# Changing a minibinder against a GreA/GreB domain protein

The target is the transcription elongation factor GreA/GreB C-terminal domain-containing protein from Bacillales.

Target sequence: MNRSHLSNPTRSRLVDQLVFLDEQMTMYLDSYPSLQRTQVHKSIQHYVKILERLLELDDVNLVKTLNKVTVIGSNITICYDGEGSHELFTVVLPTDIDPDHNRISLFSPLGNQLLSRSTGETFVLQTPEAEYSVRIVGTTLTNND

Starting binder sequence: MTKEEIIKKAEKLGKDPKLVKKIAKLLKKEFKDPKEIERAVNIRFAATGEFELAKELLKEVRK

Folding the sequences together gives this model.
């Protein structure tokens, strides 16, 4: 197979995510109760469709969209409705979790709800004992070495 | 000790009720606003999936 279309590092990162999800998703979802498993699975299937659409974009539109939509590897800043405080998270693969630096798994309840969200979007974030109205202040894909 | 550092320590304590009570007491000392405590706990444990620990800690914070 000719690998010339994978020479773009950003596109290669997105393809690697498709491969990871295709090969590994079931293993991580098996830890959820069946109702939560179905919901998280649907969220990830939606994300996979977003990745496929991203890979169809030309380079200019790909960069623009990656500065707007949360993918795995993105730094996301949220703010809480009626408050001035912001929080920053990075959504990562399970192998890259680092709680001390707010690197959270795409499979975690928080990470899963942030995935696929766009800058400017508001939504109701579900947590163990409360709901919070939040807004995506910004989201950008990190550079990996 | 910051609010985040206290909550990160609580994340590691999931099995010991005495430590849960100590962390709740420390959070109430370090935070003035109960709503801030509850949000910080809820967000942190939504990030880790530790929903039962969040319930136990908030139960102690609310006392």

Nothing here comes from measurement; every structure and every effect on binding is a computed prediction.

## The helices facing the target's Leu110 and Glu129

The first variant makes two changes to the binder, V41I and K55E. Val41 in helix 3 has no lasting contact with the target, while Lys55 in helix 4 rests against the target's Glu129. Swapping in this pair is predicted to leave an about equally good binder, so the starting design stays. Glu55 still lies against Glu129 despite their shared negative charge, which suggests that position 55 need not be positive.

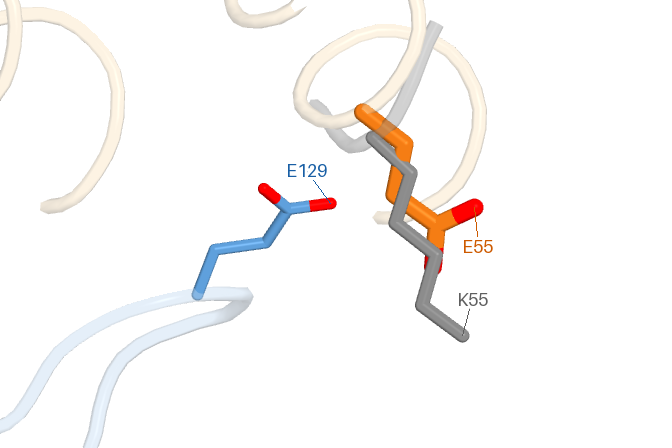
K55E is shown beside the target's Glu129, with the old side chain gray, the new one orange and target residues blue. These views use one predicted model apiece and draw its polar contacts as dashes; the text follows the consensus of the predictions, so the two can differ.

The next variant combines E11D and A46L. Glu11 in helix 1 grazes the target's Pro99. Ala46 in helix 3 touches the target's Thr127 and shares a backbone-to-backbone hydrogen bond with its Leu110. As modeled, the pair appears to impair binding. Leu46 keeps those contacts and also reaches the target's Pro109 and Leu125, but the binder's Asn42 loses contact with target Pro128. The larger side chain may gain its contacts by displacing a neighbor.

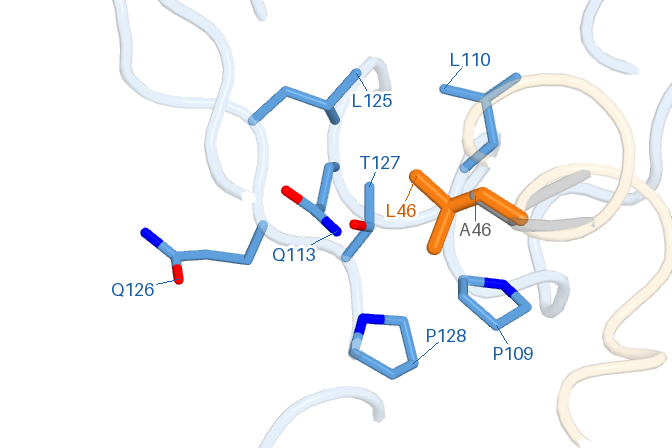
A46L is shown with the target's Pro109, Leu110, Leu125 and Thr127.

K9L and V20R change residues in helices 1 and 2 that make no regular contact with the target. What happens to predicted binding is that it goes up, and this becomes the best design so far. Neither new residue engages the target, and the binder's Asn42 even loses its hydrogen bond to target Thr127, so the contacts do not explain the gain.

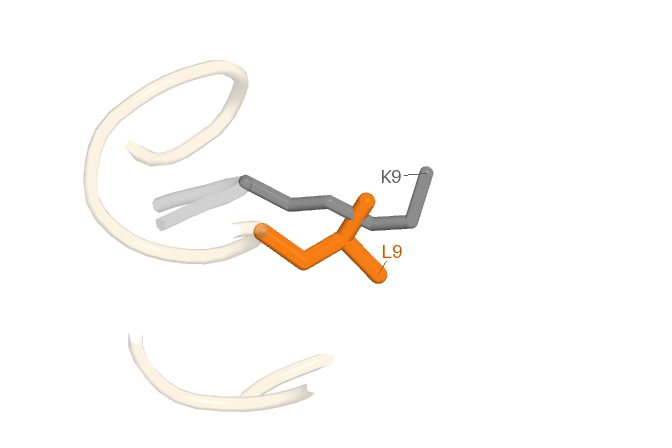
K9L is shown with no target residue near enough to draw.

A47T and R62K both alter the interface. Ala47 in helix 3 sits against the target's Leu110 and makes a backbone hydrogen bond to its Ser108, while Arg62 in helix 4 forms a salt bridge with target Glu129. With both changes in place, predicted binding falls. Thr47 adds contact with the target's Ile104 but loses the hydrogen bond, and Lys62 forms no bridge. Branched threonine may fit poorly, or lysine may lack arginine's reach.

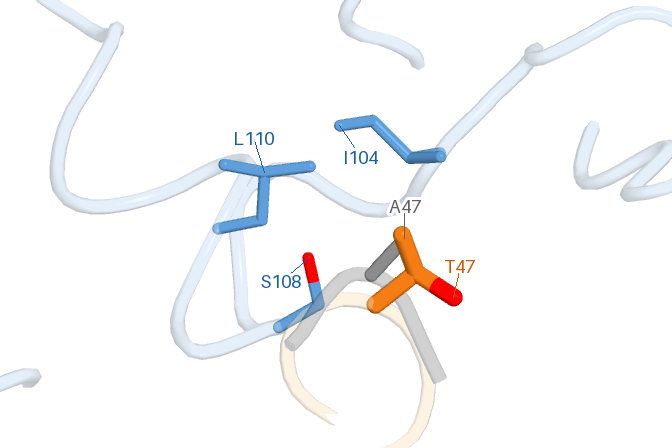
A47T is shown with the target's Ile104, Ser108 and Leu110.

## Helix 3 and its neighbors

A10M changes a helix 1 residue outside the interface, and R44K changes a helix 3 residue that leans on the target's Pro99 and hydrogen-bonds to its backbone. As for this pair, the binder ends up binding better in the prediction, and both changes are carried forward. Lys44 only brushes Pro99, while the binder's Glu11 now settles against it. That rearrangement might help, but neither change can be credited alone.

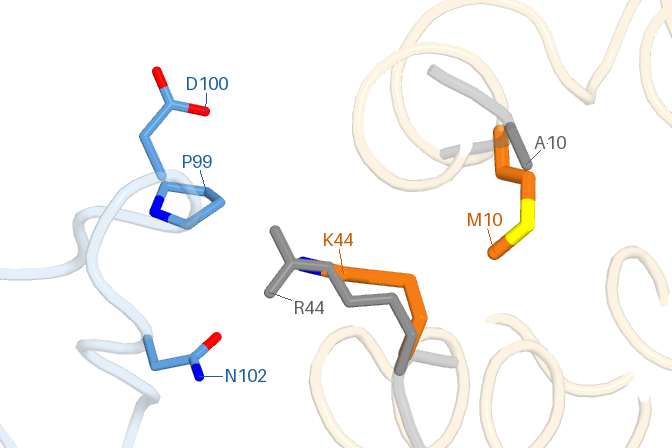
R44K and A10M are shown with the target's Pro99, Asp100 and Asn102.

R39Q comes with A46I. Arg39 in helix 3 lies against the target's Tyr80 and Tyr132, forms a salt bridge with its Glu83 and hydrogen-bonds to its Ser85. Ala46 holds the backbone bond to target Leu110. Swapping these in is expected to leave a far weaker binder, and no reliable bound arrangement emerges. Glutamine cannot form the bridge, and isoleucine, branched near its backbone, may obstruct a close approach.

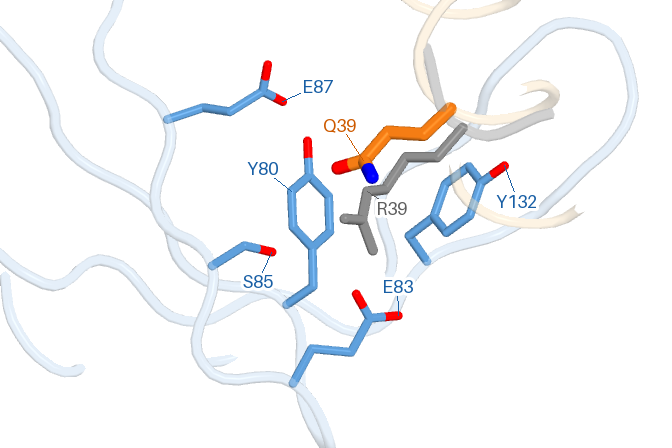
R39Q is overlaid on the earlier design's pose, near the target's Tyr80, Glu83, Ser85 and Tyr132.

R39E changes the same arginine, while F51P replaces a helix 4 ring that touches the target's Pro109, Thr127 and Pro128. This combination, when modeled, appears to impair binding severely, leaving the binder's placement uncertain. Glu39 would probably repel the target's Glu83, and proline could distort helix 4.

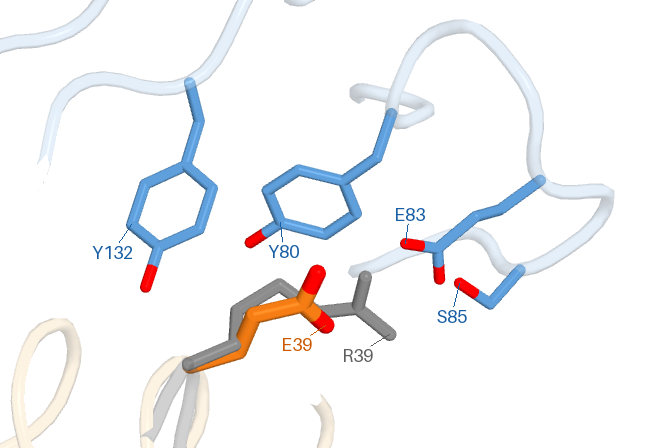
R39E is overlaid on the earlier design's pose, beside the target's Tyr80, Glu83, Ser85 and Tyr132.

Another variant carries N42R, A46G, G49D and A54E. Asn42 in helix 3 nestles against the target's Thr127, Pro128, Glu129 and Tyr132, hydrogen-bonding to Tyr132 and the Glu129 backbone. Ala46 meets target Leu110, the loop residue Gly49 grazes target Pro109, and Ala54 in helix 4 touches target Pro128. Predicted binding goes down sharply, with no dependable pose. Larger, charged residues may crowd this surface, and glycine may loosen helix 3.

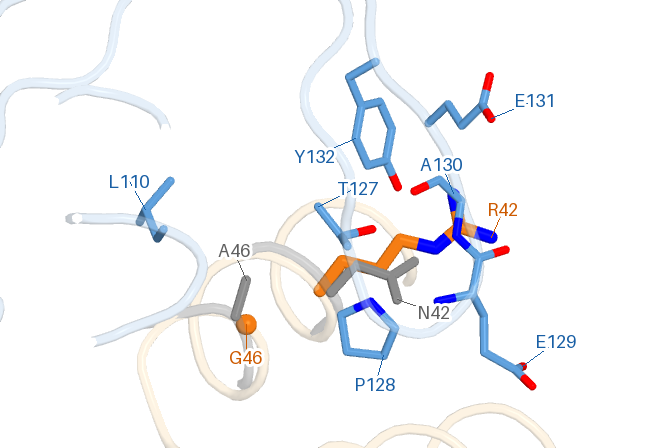
N42R and A46G are overlaid on the earlier design's pose, with the target's Leu110 and Thr127 through Tyr132.

E11P, L19K, V41I and F51D come together. Glu11 rests on the target's Pro99 and Phe51 on its Pro109, Thr127 and Pro128, while Leu19 in helix 2 and Val41 lie outside the interface. With these in place, predicted binding rises, giving a new best design so far. Pro11 leaves Pro99, and Asp51 touches only Pro128. However, hydrogen bonds now run from the binder's Asn42 to target Thr127 and from its Lys44 to the Pro99 backbone. Helix 3 may be seated better, though the responsible change is unclear.

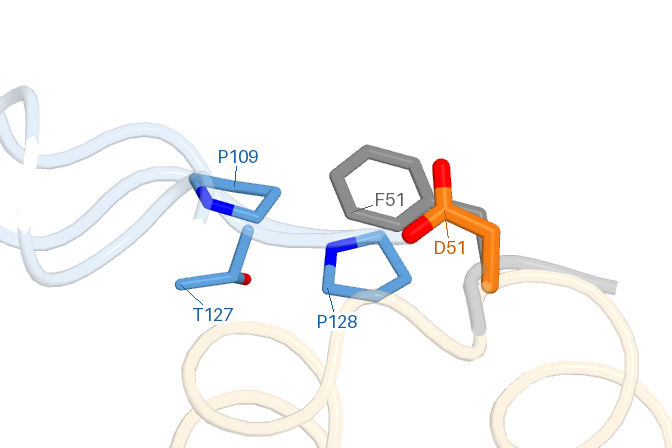
F51D is shown with the target's Pro109, Thr127 and Pro128.

The next changes are K8Y in helix 1 and E38L, N42K and I43P in helix 3. Lys8 touches the target's Asp100, Glu38 skims its Tyr132, Asn42 bonds to its Thr127, Glu129 and Tyr132, and Ile43 lies against its Tyr80 and Phe89. The binder ends up with far worse predicted binding. It adopts another pose, with Tyr8 against the target's Ser4 and Val15 and the other changed residues disengaged. A proline within helix 3 and the loss of asparagine's hydrogen bonds are both plausible causes.

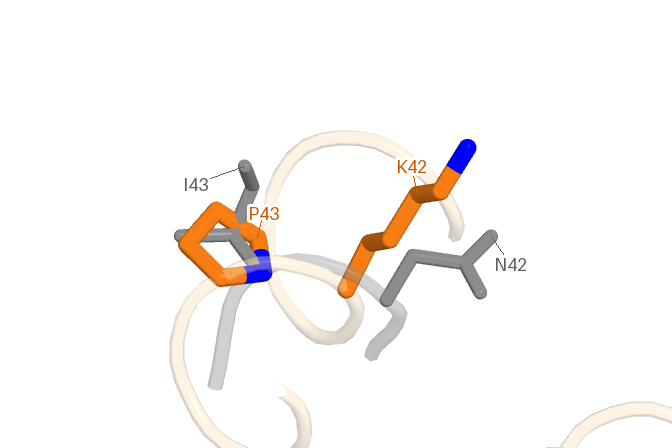
N42K and I43P are shown with the old binder overlaid on the new pose and no target residue near enough to draw.

A46L returns, this time with K55Y. Ala46 contacts the target's Leu110 and Thr127, and Lys55 its Glu129. Swapping in the pair is predicted to leave a weaker binder. Tyr55 hardly reaches Glu129, and Leu46 again adds the target's Pro109 and Leu125. Meanwhile, the binder's Asn42 loses contact with target Pro128 and its hydrogen bonds to Thr127 and Glu129. A similar disturbance in both Leu46 variants points to the leucine, although it is never tested alone.

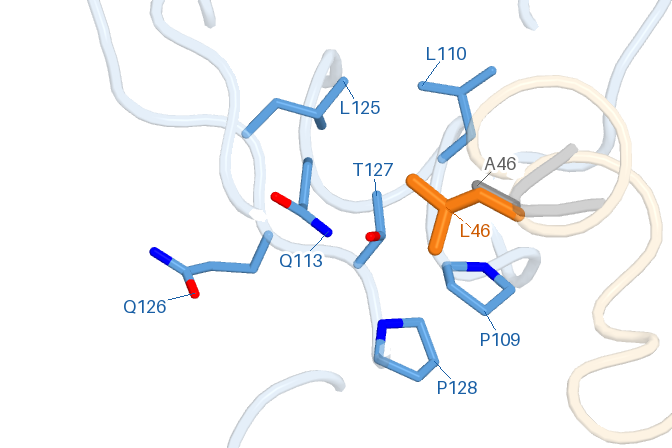
A46L is shown among the target's Pro109, Leu110, Leu125, Thr127 and Pro128.

## The target's aromatic patch and surrounding loops

I43K and R62H replace the isoleucine against the target's Tyr80 and Phe89 and the arginine paired with its Glu129. What is modeled here appears to impair binding greatly, and the binder cannot be placed reliably. Burying a charge on a largely nonpolar patch is probably costly, and histidine, shorter and mostly neutral, is a poor salt-bridge partner.

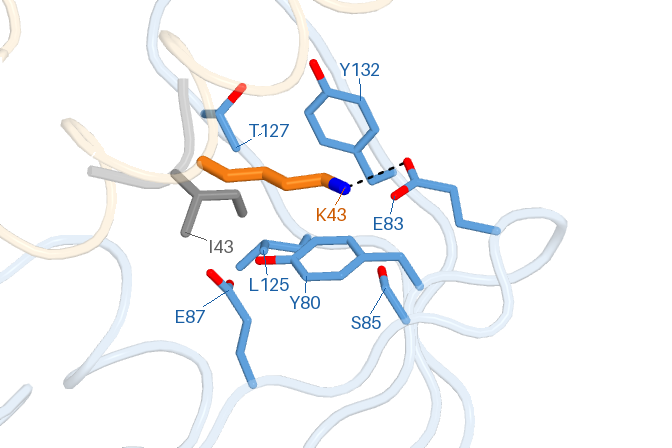
I43K is shown with the target's Tyr80, Leu125, Thr127 and Tyr132.

K44E and R62E reverse two binder charges. Lys44 hydrogen-bonds to the backbone of the target's Pro99, and Arg62 pairs with its Glu129. What happens to predicted binding is a steep drop, with no convincing complex. Glutamate cannot donate lysine's hydrogen bond, and both new charges would likely face acidic target loops.

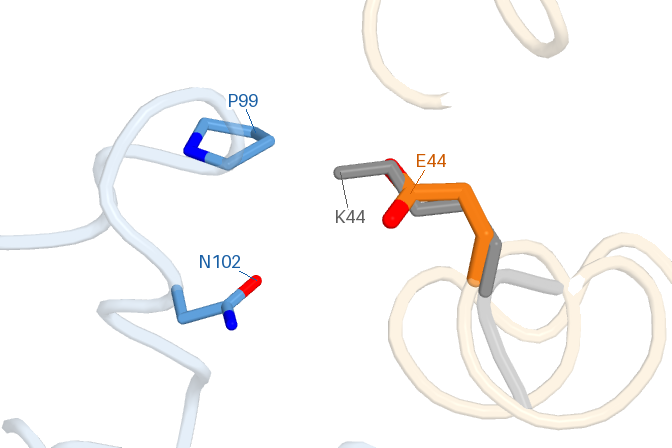
K44E is overlaid on the earlier design's pose, near the target's Pro99 and Asn102.

K12R, N42L, F45Y and D51V span three helices. Lys12 forms a salt bridge with the target's Asp100, Asn42 bonds to its Thr127, Glu129 and Tyr132, and Asp51 touches its Pro128, which Phe45 only skims. With these in place, computed binding falls a long way and the pose becomes uncertain. Leucine is near asparagine in size but its side chain cannot hydrogen-bond, making N42L a reasonable suspect.

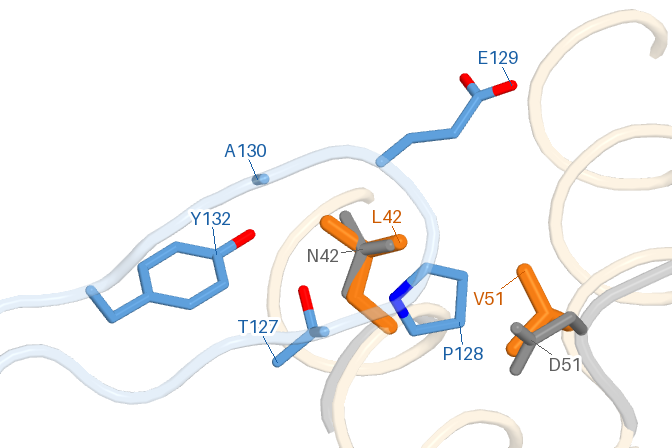
N42L and D51V are overlaid on the earlier design's pose, with the target's Thr127, Pro128, Glu129 and Tyr132.

R39K and N42R change the arginine that bonds to the target's Glu83 and Ser85 and the asparagine that bonds to its Thr127, Glu129 and Tyr132. As for this variant, it ends up binding worse in the model. Lys39 keeps the salt bridge but loses Ser85. Arg42 trades asparagine's hydrogen bonds for a bridge to Glu129 and a bond to the target's Pro128 backbone. The binder's Ile43, Ala46 and Ala54 lose touch with target Phe89, Thr127 and Pro128, respectively, suggesting that the longer residue at 42 shifts the fit.

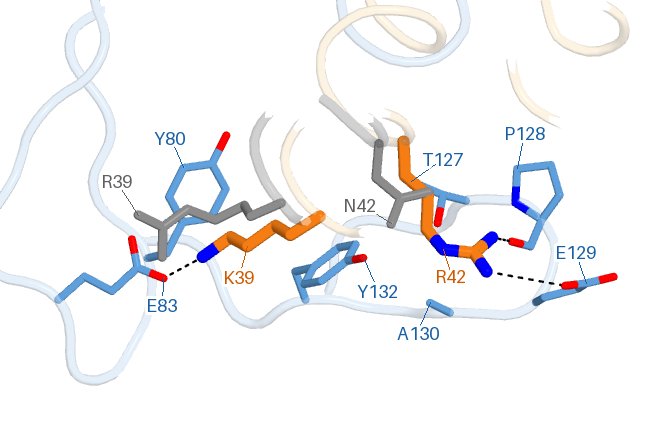
N42R and R39K are shown with the target's Tyr80, Glu83, Thr127, Glu129 and Tyr132.

A47F and K55N replace the alanine against the target's Leu110 and the lysine against its Glu129. Swapping them in is expected to leave a much weaker binder, with no trustworthy pose to inspect. Taken with the threonine variant, this suggests that position 47 has little spare room, though Asn55 may contribute.

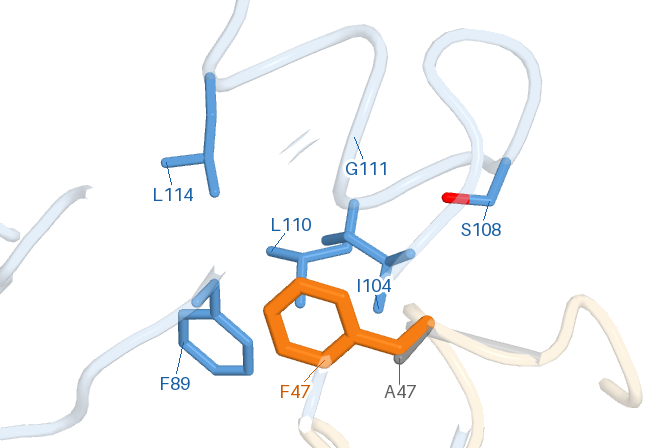
A47F is overlaid on the earlier design's pose, among the target's Phe89, Ile104, Ser108 and Leu110.

K55N is next paired with R62Y, so both changes fall on residues contacting the target's Glu129. The modeled pair appears to impair binding heavily. Asn55 scarcely meets Glu129, Tyr62 finds no stable partner, and the binder's Asn42 loses its hydrogen bonds to target Thr127 and Glu129. Since Glu55 was tolerated earlier, the missing Arg62 salt bridge seems the likelier cause.

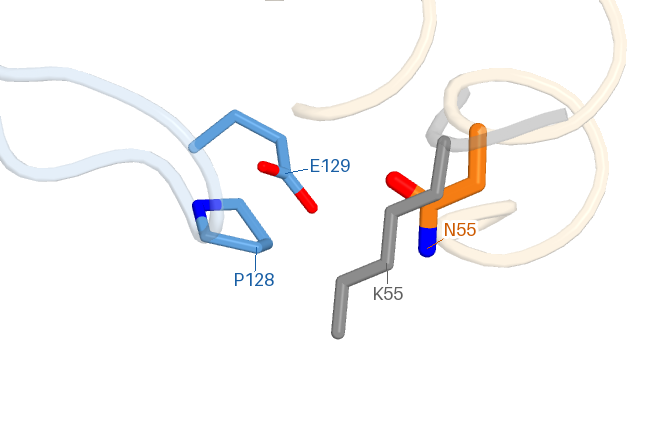
K55N is shown with the target's Pro128 and Glu129.

Another variant combines K12M, R39M, I43E and F45K. Lys12 and Arg39 pair with the target's Asp100 and Glu83, Ile43 covers its Tyr80 and Phe89, and Phe45 grazes its Pro128. Predicted binding goes far down. The binder relocates, with Met12 against the target's Leu18 and Asp22 and the other changed residues out of contact. Removing the salt bridges while placing an acid on the aromatic patch probably makes the original site unfavorable.

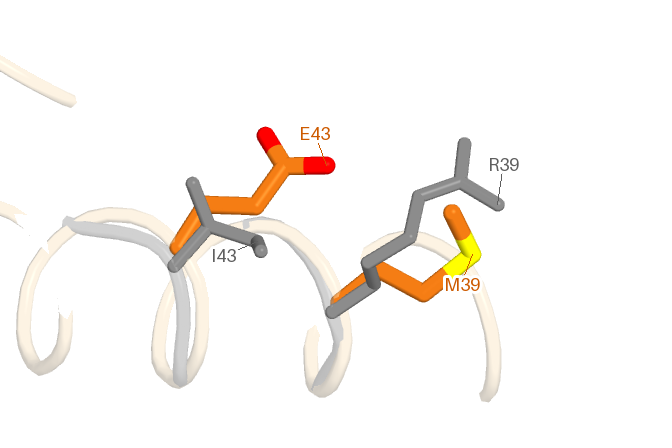
I43E and R39M are shown with the old binder overlaid on the new pose and no target residue near enough to draw.

K18E changes a helix 2 residue outside the interface, and D51F restores phenylalanine where Asp51 touches the target's Pro128. With both in place, predicted binding stays about level, and neither is kept. Phe51 regains the target's Pro109 and Thr127 without evident benefit. Unless K18E masks an effect, either residue serves here, and the earlier gain may owe little to F51D.

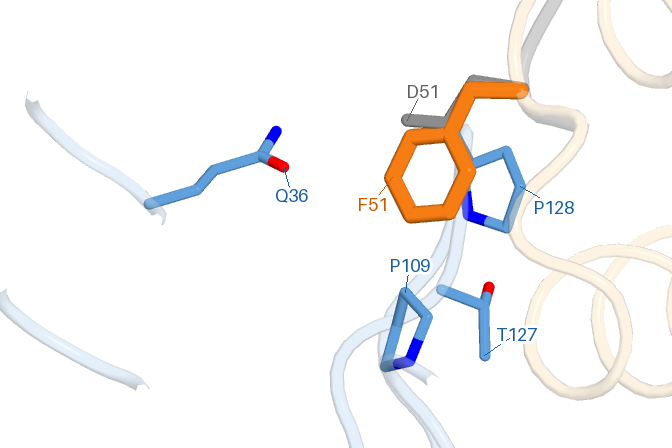
D51F is shown with the target's Gln36, Pro109, Thr127 and Pro128.

## The interface as a whole

The best design overall carries K9L, A10M, E11P, L19K, V20R, V41I, R44K and F51D, and is predicted to bind far better than the start.

Its sequence is: MTKEEIIKLMPKLGKDPKKRKKIAKLLKKEFKDPKEIERAINIKFAATGEDELAKELLKEVRK

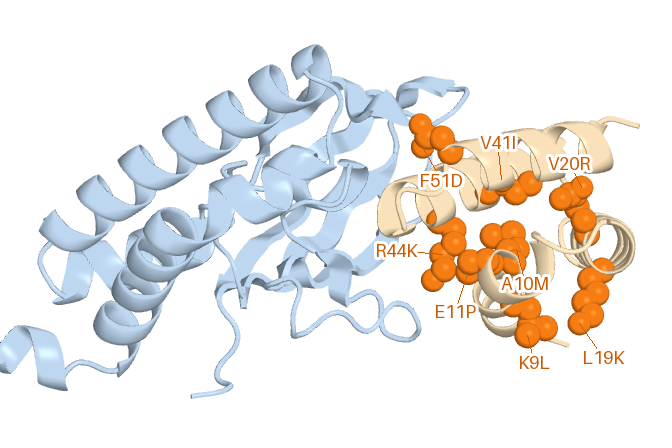
The final complex is shown with the target pale blue, the binder pale orange and the side chains that differ from the start as orange spheres.

The predictions favor keeping the center of helix 3 intact, although changes always come in groups and each position's role is inferred. Binder position 39 suits arginine, which pairs with the target's Glu83 and bonds to its Ser85. Position 42 suits a compact, polar asparagine, bonding to target Thr127, Glu129 and Tyr132. Position 43 suits a hydrophobic isoleucine against target Tyr80 and Phe89, and positions 46 and 47 suit small alanines that let the helix approach target Leu110. Around this center, the favored design pairs Arg62 with target Glu129 and Lys12 with target Asp100, and bonds Lys44 to target Pro99.

Binder positions 51 and 55 allow some variety, and most retained changes lie outside direct contact. The predictions disfavor proline within helix 3, bulk at 46 or 47, charge at 43, acids at 39 or 44, and replacing Asn42 or Arg62. They favor a close, undisturbed fit over larger side chains that merely touch more of the target.